Antibody mutations at the DWNN domain of Arabidopsis PQT3-like

The surface in question was a stretch of beta strands and adjoining loops on the DWNN domain of the E3 ubiquitin ligase PQT3-like from Arabidopsis thaliana. It offered a mixture of charged, polar and nonpolar side chains, and the binder covering it was an antibody Fv.

Target sequence: IYYKFKSARDYDTIAMDGPFISVGILKDKIFETKHLGTGKDLDIVVSNAQTNEEYLDEAMLIPKNTSVLIRRVP

Starting Fv: VH: EVQLVQSGAEVKKPGSSVKVSCKASGYSFLRYYISWVRQAPGQGLEWMGEIIPYYGDAYYAQKFQGRVTITADESTSTAYMELSSLRSEDTAVYYCAREAKGTVNLLAYWGQGTLVTVSS VL: NFMLTQPHSVSESPGKTVTISCTRSSGSIEDHAVQWYQQRPGSAPTTVIYRNDKRPSGVPDRFSGSIDSSSNSASLTISGLKTEDEADYYCQSQDISTGYLVFGGGTKLTVL

Here is the predicted structure of the unmutated complex.
């Protein structure tokens, strides 16, 4: 998965164990990698960078090599 | 239903500032980005910046960096856009707009617009 | 950094079909979702198409959107044209490198 904050210039990457990752697990890895704290008063919205679709269900599966945008929300 | 109600029209002199308000209702004010978009008479739409009210973090288009300040007041569910060092070319209708649920970068709900006229 | 170029104006008779183009100056149109807004005189914009080809609830099915990779453009098509469709139309996409929202220059649709 290639991810970046909406306003960031360059993508970063997240390693995956298989061909898909759930939105919930991806969020957890981003929180850990970026040291965003415990997530108590912070959540993120993950969206597809090409289609602009938001992944609203944390059980949704995202294929490997997908580019996503990240926005902080409460 | 989602509503964004903006403050009334203003007439300003060059060199002064204007602060436009955008009162939100019908949704969780803290959870959604609000953008500010302006439209000069007879011209197109121009994105100025955005804010997520919970964090108070604003992000501005380069053209307006240094002159625009976007803020939010949680207690009144109101967003503000302040533009300083006004010039005649800042004469425009200023809109606030809330992003869509389910689609990033879509402005789904718009205020009625606020005409700001800059003249000597 | 890119521009979205629209024709300044288009006109057509009631009942006919009109197409408004939106050409992206750099980067592929396929990789950057396009939104379309309608603005009637004296009113705020409203969404008529999002994510290239999707209609919000309440928008008539005579409004449709498409993209064309060969011309690097998006199109808004309005069939069965009505006088109430007379408005300005704007395409919009994100500049991914900055996060800015970019609007096309707008197209005035006249229904004669």
């Amino acid at each position: 998965i290639y991810y970046k904050f909406k306003s960031a210039r360059d993508y970063d990457t997240i390693a995956m164990d298989g061909p898909f990752i759930s939105v919930g697990i991806l969020k957890d890895k981003i929180f850990e990698t970026k040291h965003l704290g415990t997530g108590k008063d912070l959540d993120i919205v993950v969206s597809n960078a090409q289609t602009n679709e938001e992944y609203l269900d944390e059980a949704m599966l995202i294929p490997k090599n997908t580019s996503v945008l990240i926005r902080r929300v409460p | 239903e989602v509503q964004l109600v903006q403050s009334g029209a203003e007439v300003k002199k060059p060199g002064s500032s204007v602060k436009v308000s955008c009162k939100a209702s019908g949704y969780s004010f803290l959870r959604y980005y609000i953008s500010w978009v302006r439209q000069a008479p007879g011209q197109g739409l121009e994105w100025m910046g955005e804010i997520i009210p919970y964090y108070g973090d604003a992000y501005y288009a380069q053209k307006f960096q240094g002159r625009v300040t976007i803020t939010a007041d949680e207690s009144t569910s109101t967003a503000y856009m302040e533009l300083s060092s006004l010039r005649s070319e800042d004469t425009a209708v200023y809109y606030c707009a809330r992003e869509a649920k389910g689609t990033v970068n879509l402005l789904a709900y718009w205020g009625q617009g606020t005409l700001v006229t800059v003249s000597s | 950094n890119f521009m979205l170029t629209q024709p300044h104006s288009v006109s057509e008779s009631p009942g006919k079909t009109v197409t408004i183009s939106c050409t992206r100056s750099s980067g592929s149109i396929e990789d950057h979702a396009v939104q379309w807004y309608q603005q009637r005189p004296g009113s705020a914009p409203t969404t008529v198409i999002y994510r290239n080809d999707k209609r919000p609830s309440g928008v008539p099915d005579r409004f449709s959107g498409s993209i064309d990779s060969s011309s690097n453009s998006a199109s808004l098509t309005i069939s069965g044209l009505k006088t109430e469709d007379e408005a300005d139309y704007y395409c919009q996409s994100q500049d991914i490198s900055t996060g800015y929202l970019v609007f096309g220059g707008g197209t005035k649709l006249t229904v004669l």

All structures and outcomes described here were predicted by a model, and none was checked by experiment. The prefixes H: and L: mark the antibody's heavy and light chains, and residues without a prefix belong to the target. Numbering is sequential along each chain and follows no antibody scheme. Each round mutated the parent, meaning the best design up to that point.

1. H:Tyr54Phe + L:Asp31Asn was predicted to be neutral, and the starting design remained the parent. The first mutation removed a hydroxyl from an aromatic ring in CDR-H2, and the second turned a CDR-L1 carboxylate into an amide of similar size. Neither Fv could be placed reliably on the target, so there were no contacts to compare.

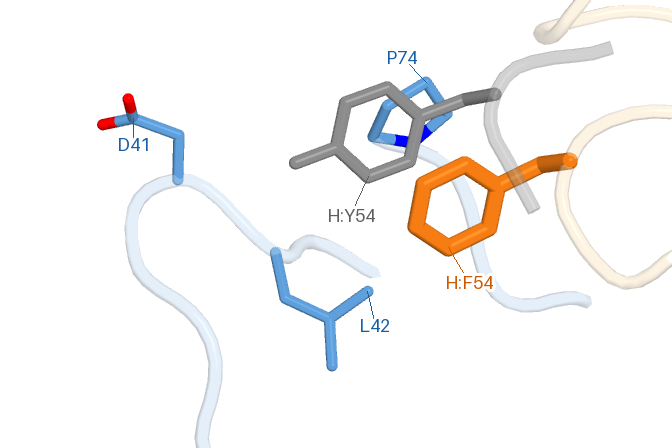
H:Tyr54Phe is shown with Asp41, Leu42 and Pro74, with the old side chain gray, the new one orange and target residues blue. These views use one predicted model apiece and draw its polar contacts as dashes; some don't hold up in repeat predictions, and the text doesn't count them.

2. H:Gly102Lys + L:Arg51Ile + L:Thr98Ser was probably inferior by the score and was dropped. It put a long cation in place of a flexible CDR-H3 glycine, removed a positive charge from CDR-L2 and trimmed a methyl group from CDR-L3. The binding geometry stayed uncertain, leaving the cause unknown.

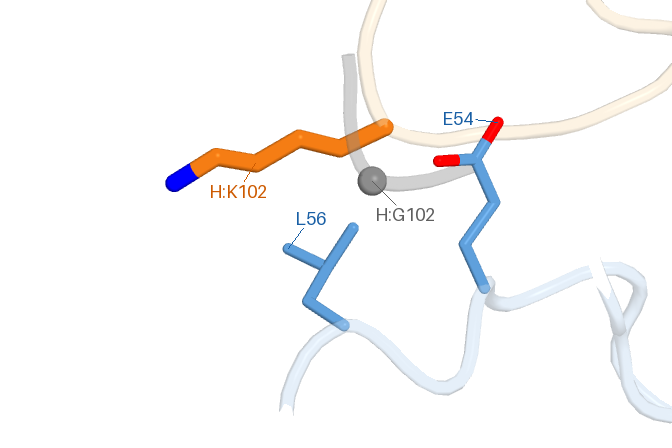
H:Gly102Lys is shown with the target's Glu54 and Leu56.

3. With H:Gly102Asn + L:Ala33Leu, predicted binding was probably reduced, and the parent stayed. Small residues in CDR-H3 and CDR-L1 both became larger, again without a dependable model of the complex. This round and the previous one both replaced H:Gly102, but neither tested that change alone.

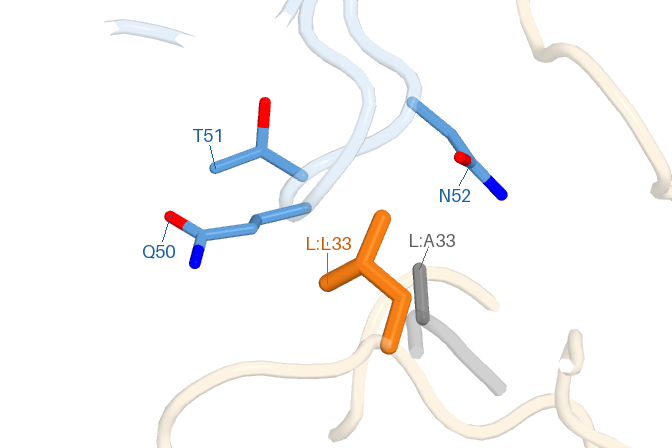
L:Ala33Leu appears alongside Gln50, Thr51 and Asn52.

4. Predicted affinity probably fell with L:Asp31Leu + L:Gln94Val, which was also discarded. Polar side chains in CDR-L1 and CDR-L3 became aliphatic ones. Such groups generally help only when they find a surface to bury against, and the docking was too uncertain to show whether they had.

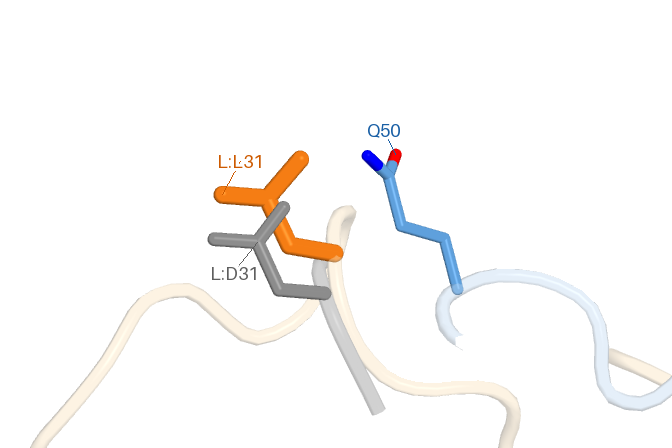
L:Asp31Leu is drawn with the target's Gln50.

5. H:Ile52Asp was predicted to be beneficial and was carried forward. With a small acid replacing a branched hydrophobe in CDR-H2, the Fv now took up a defined position on the target. The aspartate itself made no consistent contact at this stage, so direct interactions did not explain the gain. A negative charge may simply have suited a surface rich in lysine and arginine.

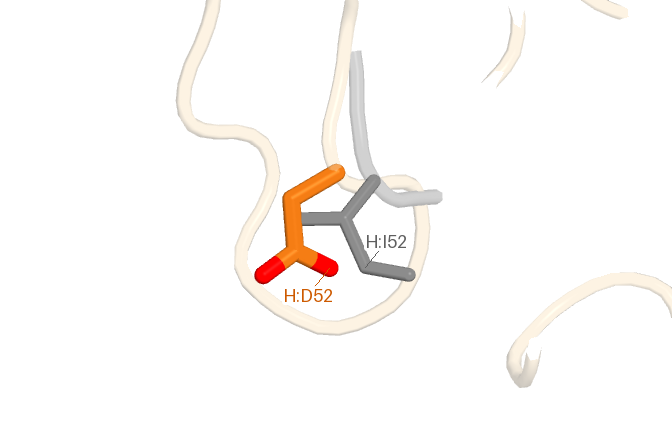
H:Ile52Asp is shown with the old binder overlaid on the new pose, and no target residue is near enough to draw.

6. H:Tyr33Asp + L:Gln94Tyr improved predicted binding and gave the next parent. In CDR-H1, the tyrosine had rested against Lys6 and Arg71, whereas the aspartate formed a salt bridge with Lys6. In CDR-L3, a glutamine that only grazed Lys6 and Leu69 became a ring packed against Leu69, a sensible match for a nonpolar side chain. H:Glu99 switched its salt bridge from Arg71 to Lys6, and L:Ile96 exchanged a backbone hydrogen bond to Lys4 for contact with Gln50. Either mutation could have supplied the benefit.

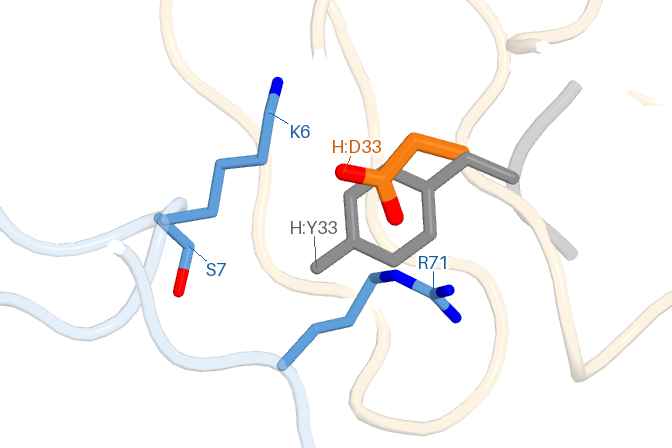
H:Tyr33Asp is shown with Lys6, Ser7 and Arg71.

7. The H:Tyr32Glu + H:Asp33Arg variant was expected to be a far weaker binder and was rejected. In CDR-H1, H:Glu32 gained a salt bridge to Arg71, which the tyrosine had scarcely reached. Next door, however, the bridge to Lys6 gave way to an arginine pressed against both Lys6 and Arg71, making charge repulsion the likely problem. The bridge from H:Asp57 to Arg72 and the packing of L:Tyr94 on Leu69 also disappeared.

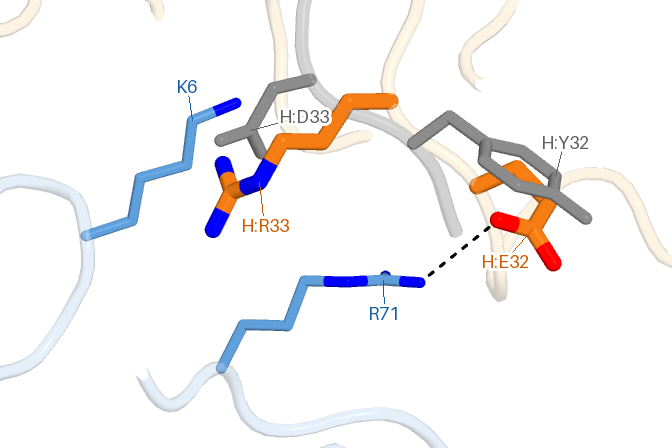
H:Tyr32Glu + H:Asp33Arg is drawn with Lys6 and Arg71.

8. H:Asp57Glu + L:Tyr94Phe was predicted to be deleterious, so the parent stood. The longer CDR-H2 acid paired with Lys6 instead of Arg72, while H:Asp33 and H:Glu50 lost their bridges to Lys6 and hydrogen-bonded to Ser7. L:Phe94 kept the Leu69 contact and added Phe5. The rearranged charge network seemed the likelier cause, although loss of the tyrosine hydroxyl could not be excluded.

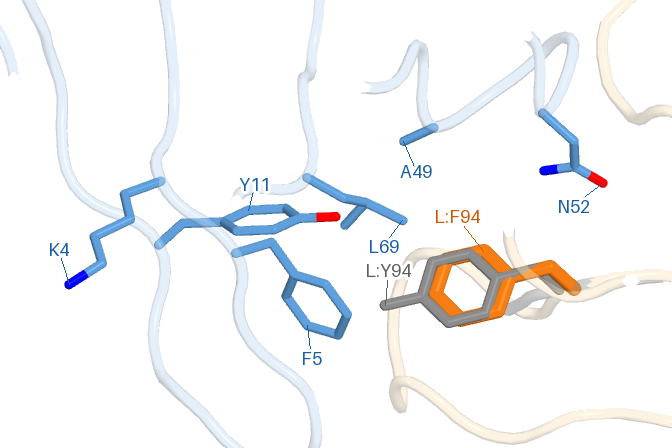
L:Tyr94Phe is shown among Lys4, Phe5, Tyr11, Ala49, Asn52 and Leu69.

9. With H:Asp33Tyr + H:Tyr54Phe + H:Lys101Glu, predicted affinity rose sharply, and all three were kept. The restored H:Tyr33 gave up the salt bridge to Lys6 but lay against Lys6, Ser7 and Arg71, hydrogen-bonding to both the side chain and the backbone of Ser7. Tyrosine suits such a spot because its ring can cover the aliphatic stems of basic residues while its hydroxyl finds a polar partner.

   H:Phe54 reached Leu42, Arg72, Val73 and Pro74, a largely nonpolar patch where the tyrosine had met only Pro74. In CDR-H3, H:Lys101 had brushed Glu54, and its replacement had no lasting contact, so any benefit there may have come from overall charge. H:Tyr32 also settled against Arg71. The individual contributions could not be separated.

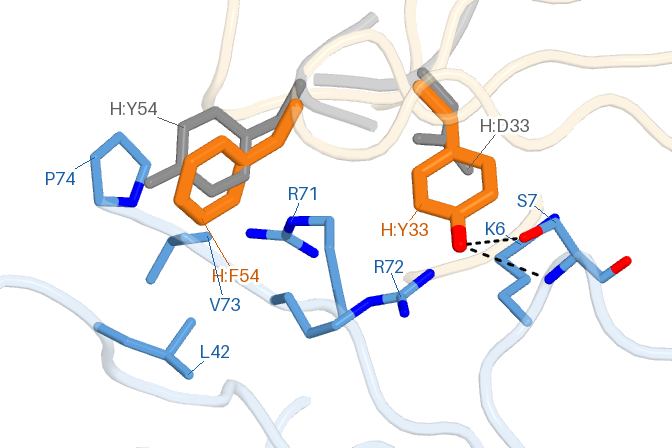
H:Asp33Tyr + H:Tyr54Phe appears with Lys6, Ser7, Leu42, Arg71, Arg72, Val73 and Pro74.

10. H:Tyr55Trp + L:Gln35Val came out slightly inferior by the score and was not retained. The larger CDR-H2 ring kept its contact with Arg72 and extended to Lys40 and Leu42. In CDR-L1, valine could not reproduce the glutamine's hydrogen bond to Asn52 and hardly reached that residue. The lost polar interaction may have outweighed the extra packing.

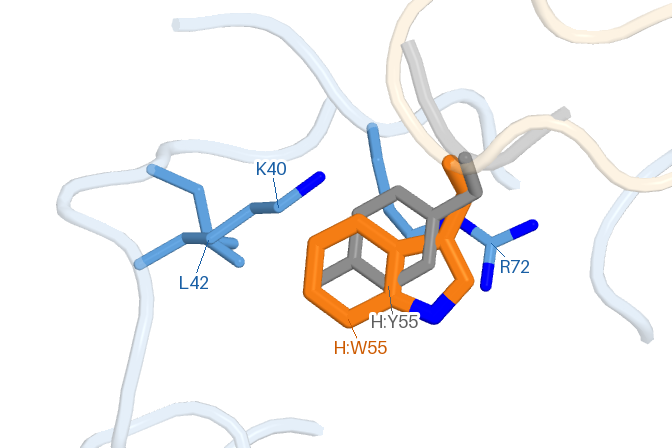
H:Tyr55Trp is shown with Lys40, Leu42 and Arg72.

11. H:Tyr55Phe + H:Val104Ile left predicted binding essentially unchanged, and the parent was kept. H:Phe55 still lay against Arg72 and added Leu42. In CDR-H3, isoleucine preserved the valine's contacts with Lys6, Ser47, Asn52 and Leu69, including the backbone hydrogen bond to Asn52, and also reached Arg71. H:Tyr32 meanwhile lost its contact with Arg71. Together these conservative changes appeared tolerable but brought no net gain.

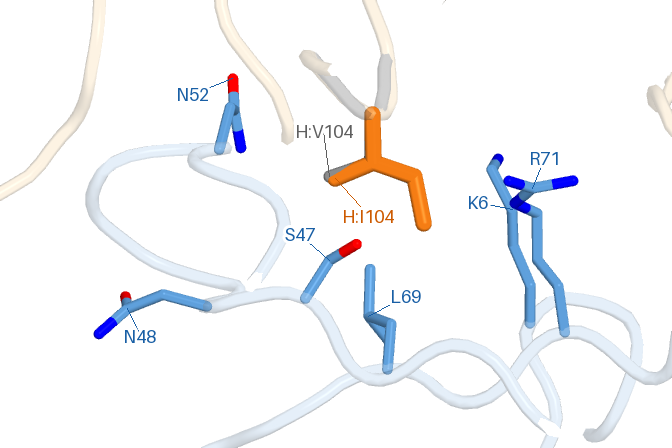
H:Val104Ile is drawn among Lys6, Ser47, Asn48, Asn52, Leu69 and Arg71.

12. L:Leu101Val was predicted to be neutral and was not adopted. Neither side chain at this CDR-L3 position held a contact with the target, which probably explained the indifference. New contacts elsewhere, from L:Arg51 to Thr51 and from the L:Ile96 backbone to Tyr11, brought no evident advantage.

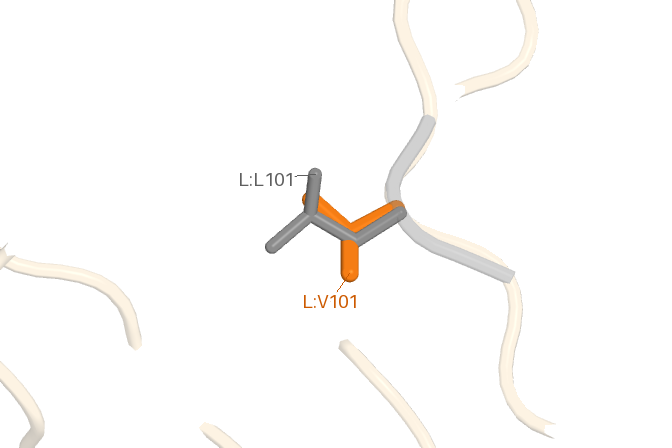
L:Leu101Val is shown with no target residue close enough to include.

13. For H:Asp57Glu + H:Val104Ile + L:Ile96Ser, predicted affinity fell steeply, and the set was discarded. This time H:Glu57 kept the Arg72 salt bridge, and H:Ile104 behaved much as in round 11. In CDR-L3, serine replaced the isoleucine's packing against Tyr11, Ala49 and Gln50 with hydrogen bonds to Lys4 and Tyr11. H:Tyr33 also lost its hydrogen bonds to Ser7, and H:Tyr32 left Arg71. Lost nonpolar burial was a plausible cause, but H:Asp57Glu had now appeared in two inferior variants and could have shared the blame.

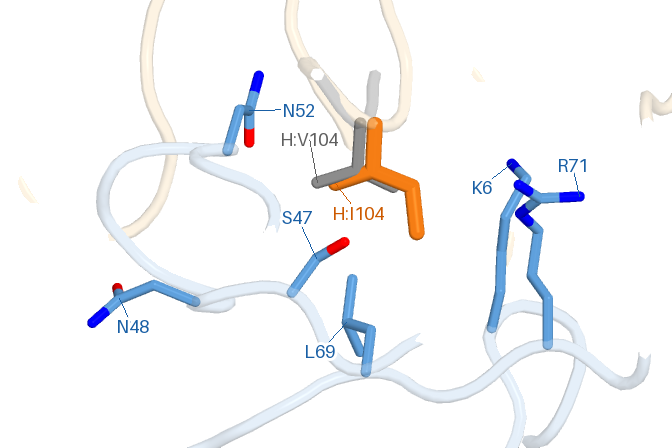
H:Val104Ile appears with the target's Lys6, Ser47, Asn48, Asn52, Leu69 and Arg71.

14. L:Ile96Met was about level with the parent by the score, so isoleucine stayed. Methionine held on to Ala49 and Gln50 but not Tyr11. This suggested that another sizeable hydrophobe could serve here and that the Tyr11 contact was not essential.

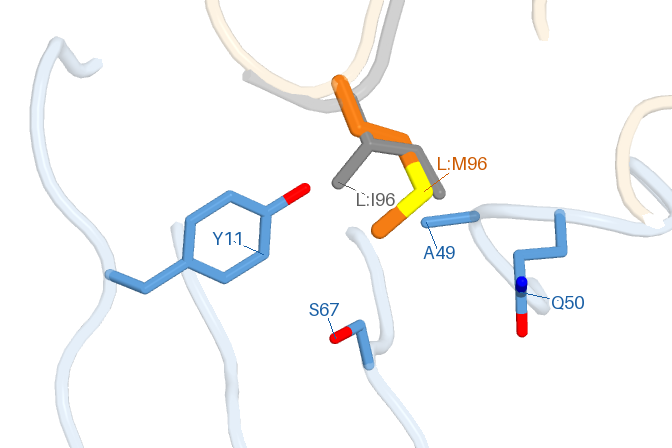
L:Ile96Met is shown with Tyr11, Ala49, Gln50 and Ser67.

15. The reversion H:Asp52Ile was predicted to be strongly deleterious, and aspartate was retained. In this parent, H:Asp52 formed a salt bridge with Arg72. With isoleucine, which cannot pair with a charge, the Fv no longer had a reliable placement. Together with round 5, this isolated the position in both directions and suggested that the acid helped anchor the complex.

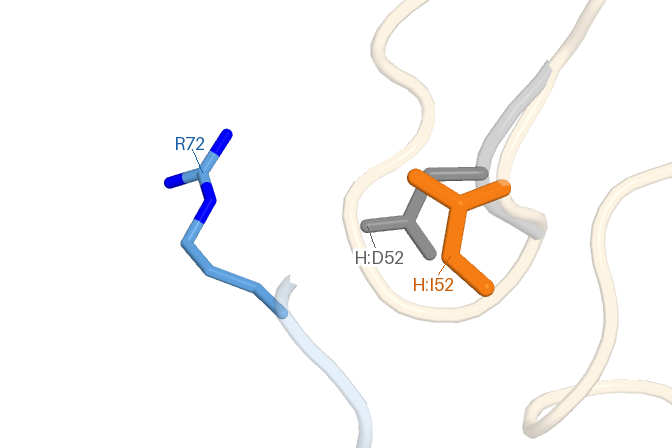
H:Asp52Ile is shown with Arg72, with the old binder overlaid on the new pose.

16. H:Gly102Asn + L:His32Tyr + L:Ile96Phe reduced predicted binding and was set aside. H:Asn102 kept the backbone-to-backbone hydrogen bond with Glu54 but lost the glycine's additional bond to that residue. In CDR-L1, tyrosine packed against Ala49 and Gln50, where histidine had only skimmed Gln50. L:Phe96 left Gln50 and spread over Tyr2, Lys4, Tyr11, Ala49, Ser67 and Leu69, with a backbone hydrogen bond to Lys4. The broader contact did not translate into a gain, perhaps because CDR-H3 needed glycine's flexibility or because the larger rings shifted the fit.

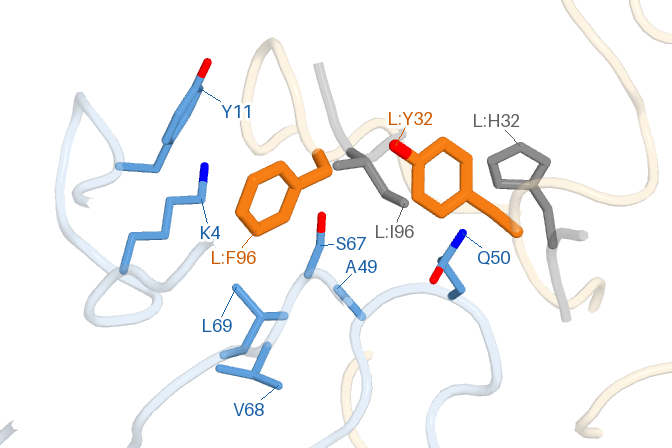
L:His32Tyr + L:Ile96Phe is drawn with Lys4, Tyr11, Ala49, Gln50, Ser67, Val68 and Leu69.

The best design overall came from round 9 and differed from the start by H:Ile52Asp + H:Tyr54Phe + H:Lys101Glu + L:Gln94Tyr. It was expected to be a far stronger binder than the starting Fv, although confidence in its modelled interface was only moderate.

Final Fv: VH: EVQLVQSGAEVKKPGSSVKVSCKASGYSFLRYYISWVRQAPGQGLEWMGEIDPFYGDAYYAQKFQGRVTITADESTSTAYMELSSLRSEDTAVYYCAREAEGTVNLLAYWGQGTLVTVSS VL: NFMLTQPHSVSESPGKTVTISCTRSSGSIEDHAVQWYQQRPGSAPTTVIYRNDKRPSGVPDRFSGSIDSSSNSASLTISGLKTEDEADYYCQSYDISTGYLVFGGGTKLTVL

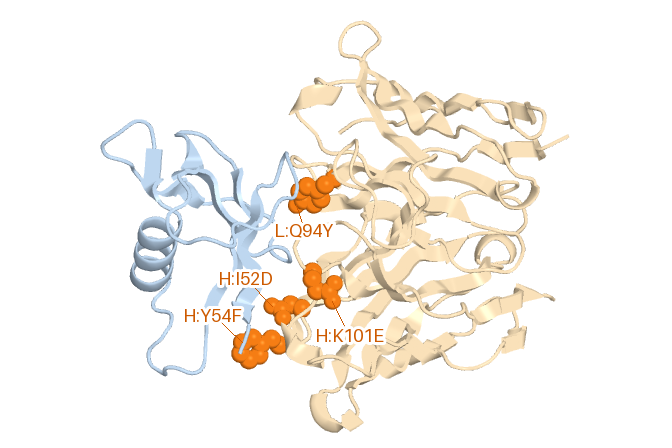
The whole final complex is shown with the target pale blue, the binder pale orange and side chains that differ from the start as orange spheres.

The predictions favored a binder that met this target's basic residues with acids and aromatic rings. The best-supported choice was H:Asp52, which joined H:Asp57 in pairing with Arg72, while H:Glu50 and H:Glu99 paired with Lys6. Around these, H:Tyr33 covered Lys6 and Arg71 and hydrogen-bonded to Ser7, H:Phe54 covered Leu42, Val73 and Pro74, and L:Tyr94 rested on Leu69. The evidence for those rings came only from combined mutations.

Elsewhere, the favored design used medium-sized hydrophobes at H:Val104 and L:Ile96, with methionine tolerated at the latter. It met the target's loop from Gln50 to Glu54 with backbone hydrogen bonds from H:Gly102, H:Val104 and L:Ala33, an amide at L:Gln35 facing Asn52, and a cation at L:Arg51 facing Glu53.

The predictions argued most clearly against isoleucine in place of H:Asp52. With less certainty about the individual mutations, they also disfavored a positive charge beside Lys6 and Arg71, lengthening H:Asp57, replacing H:Gly102, and making L:Ile96 small and polar. Enlarging side chains in the best design added contacts without improving predicted binding.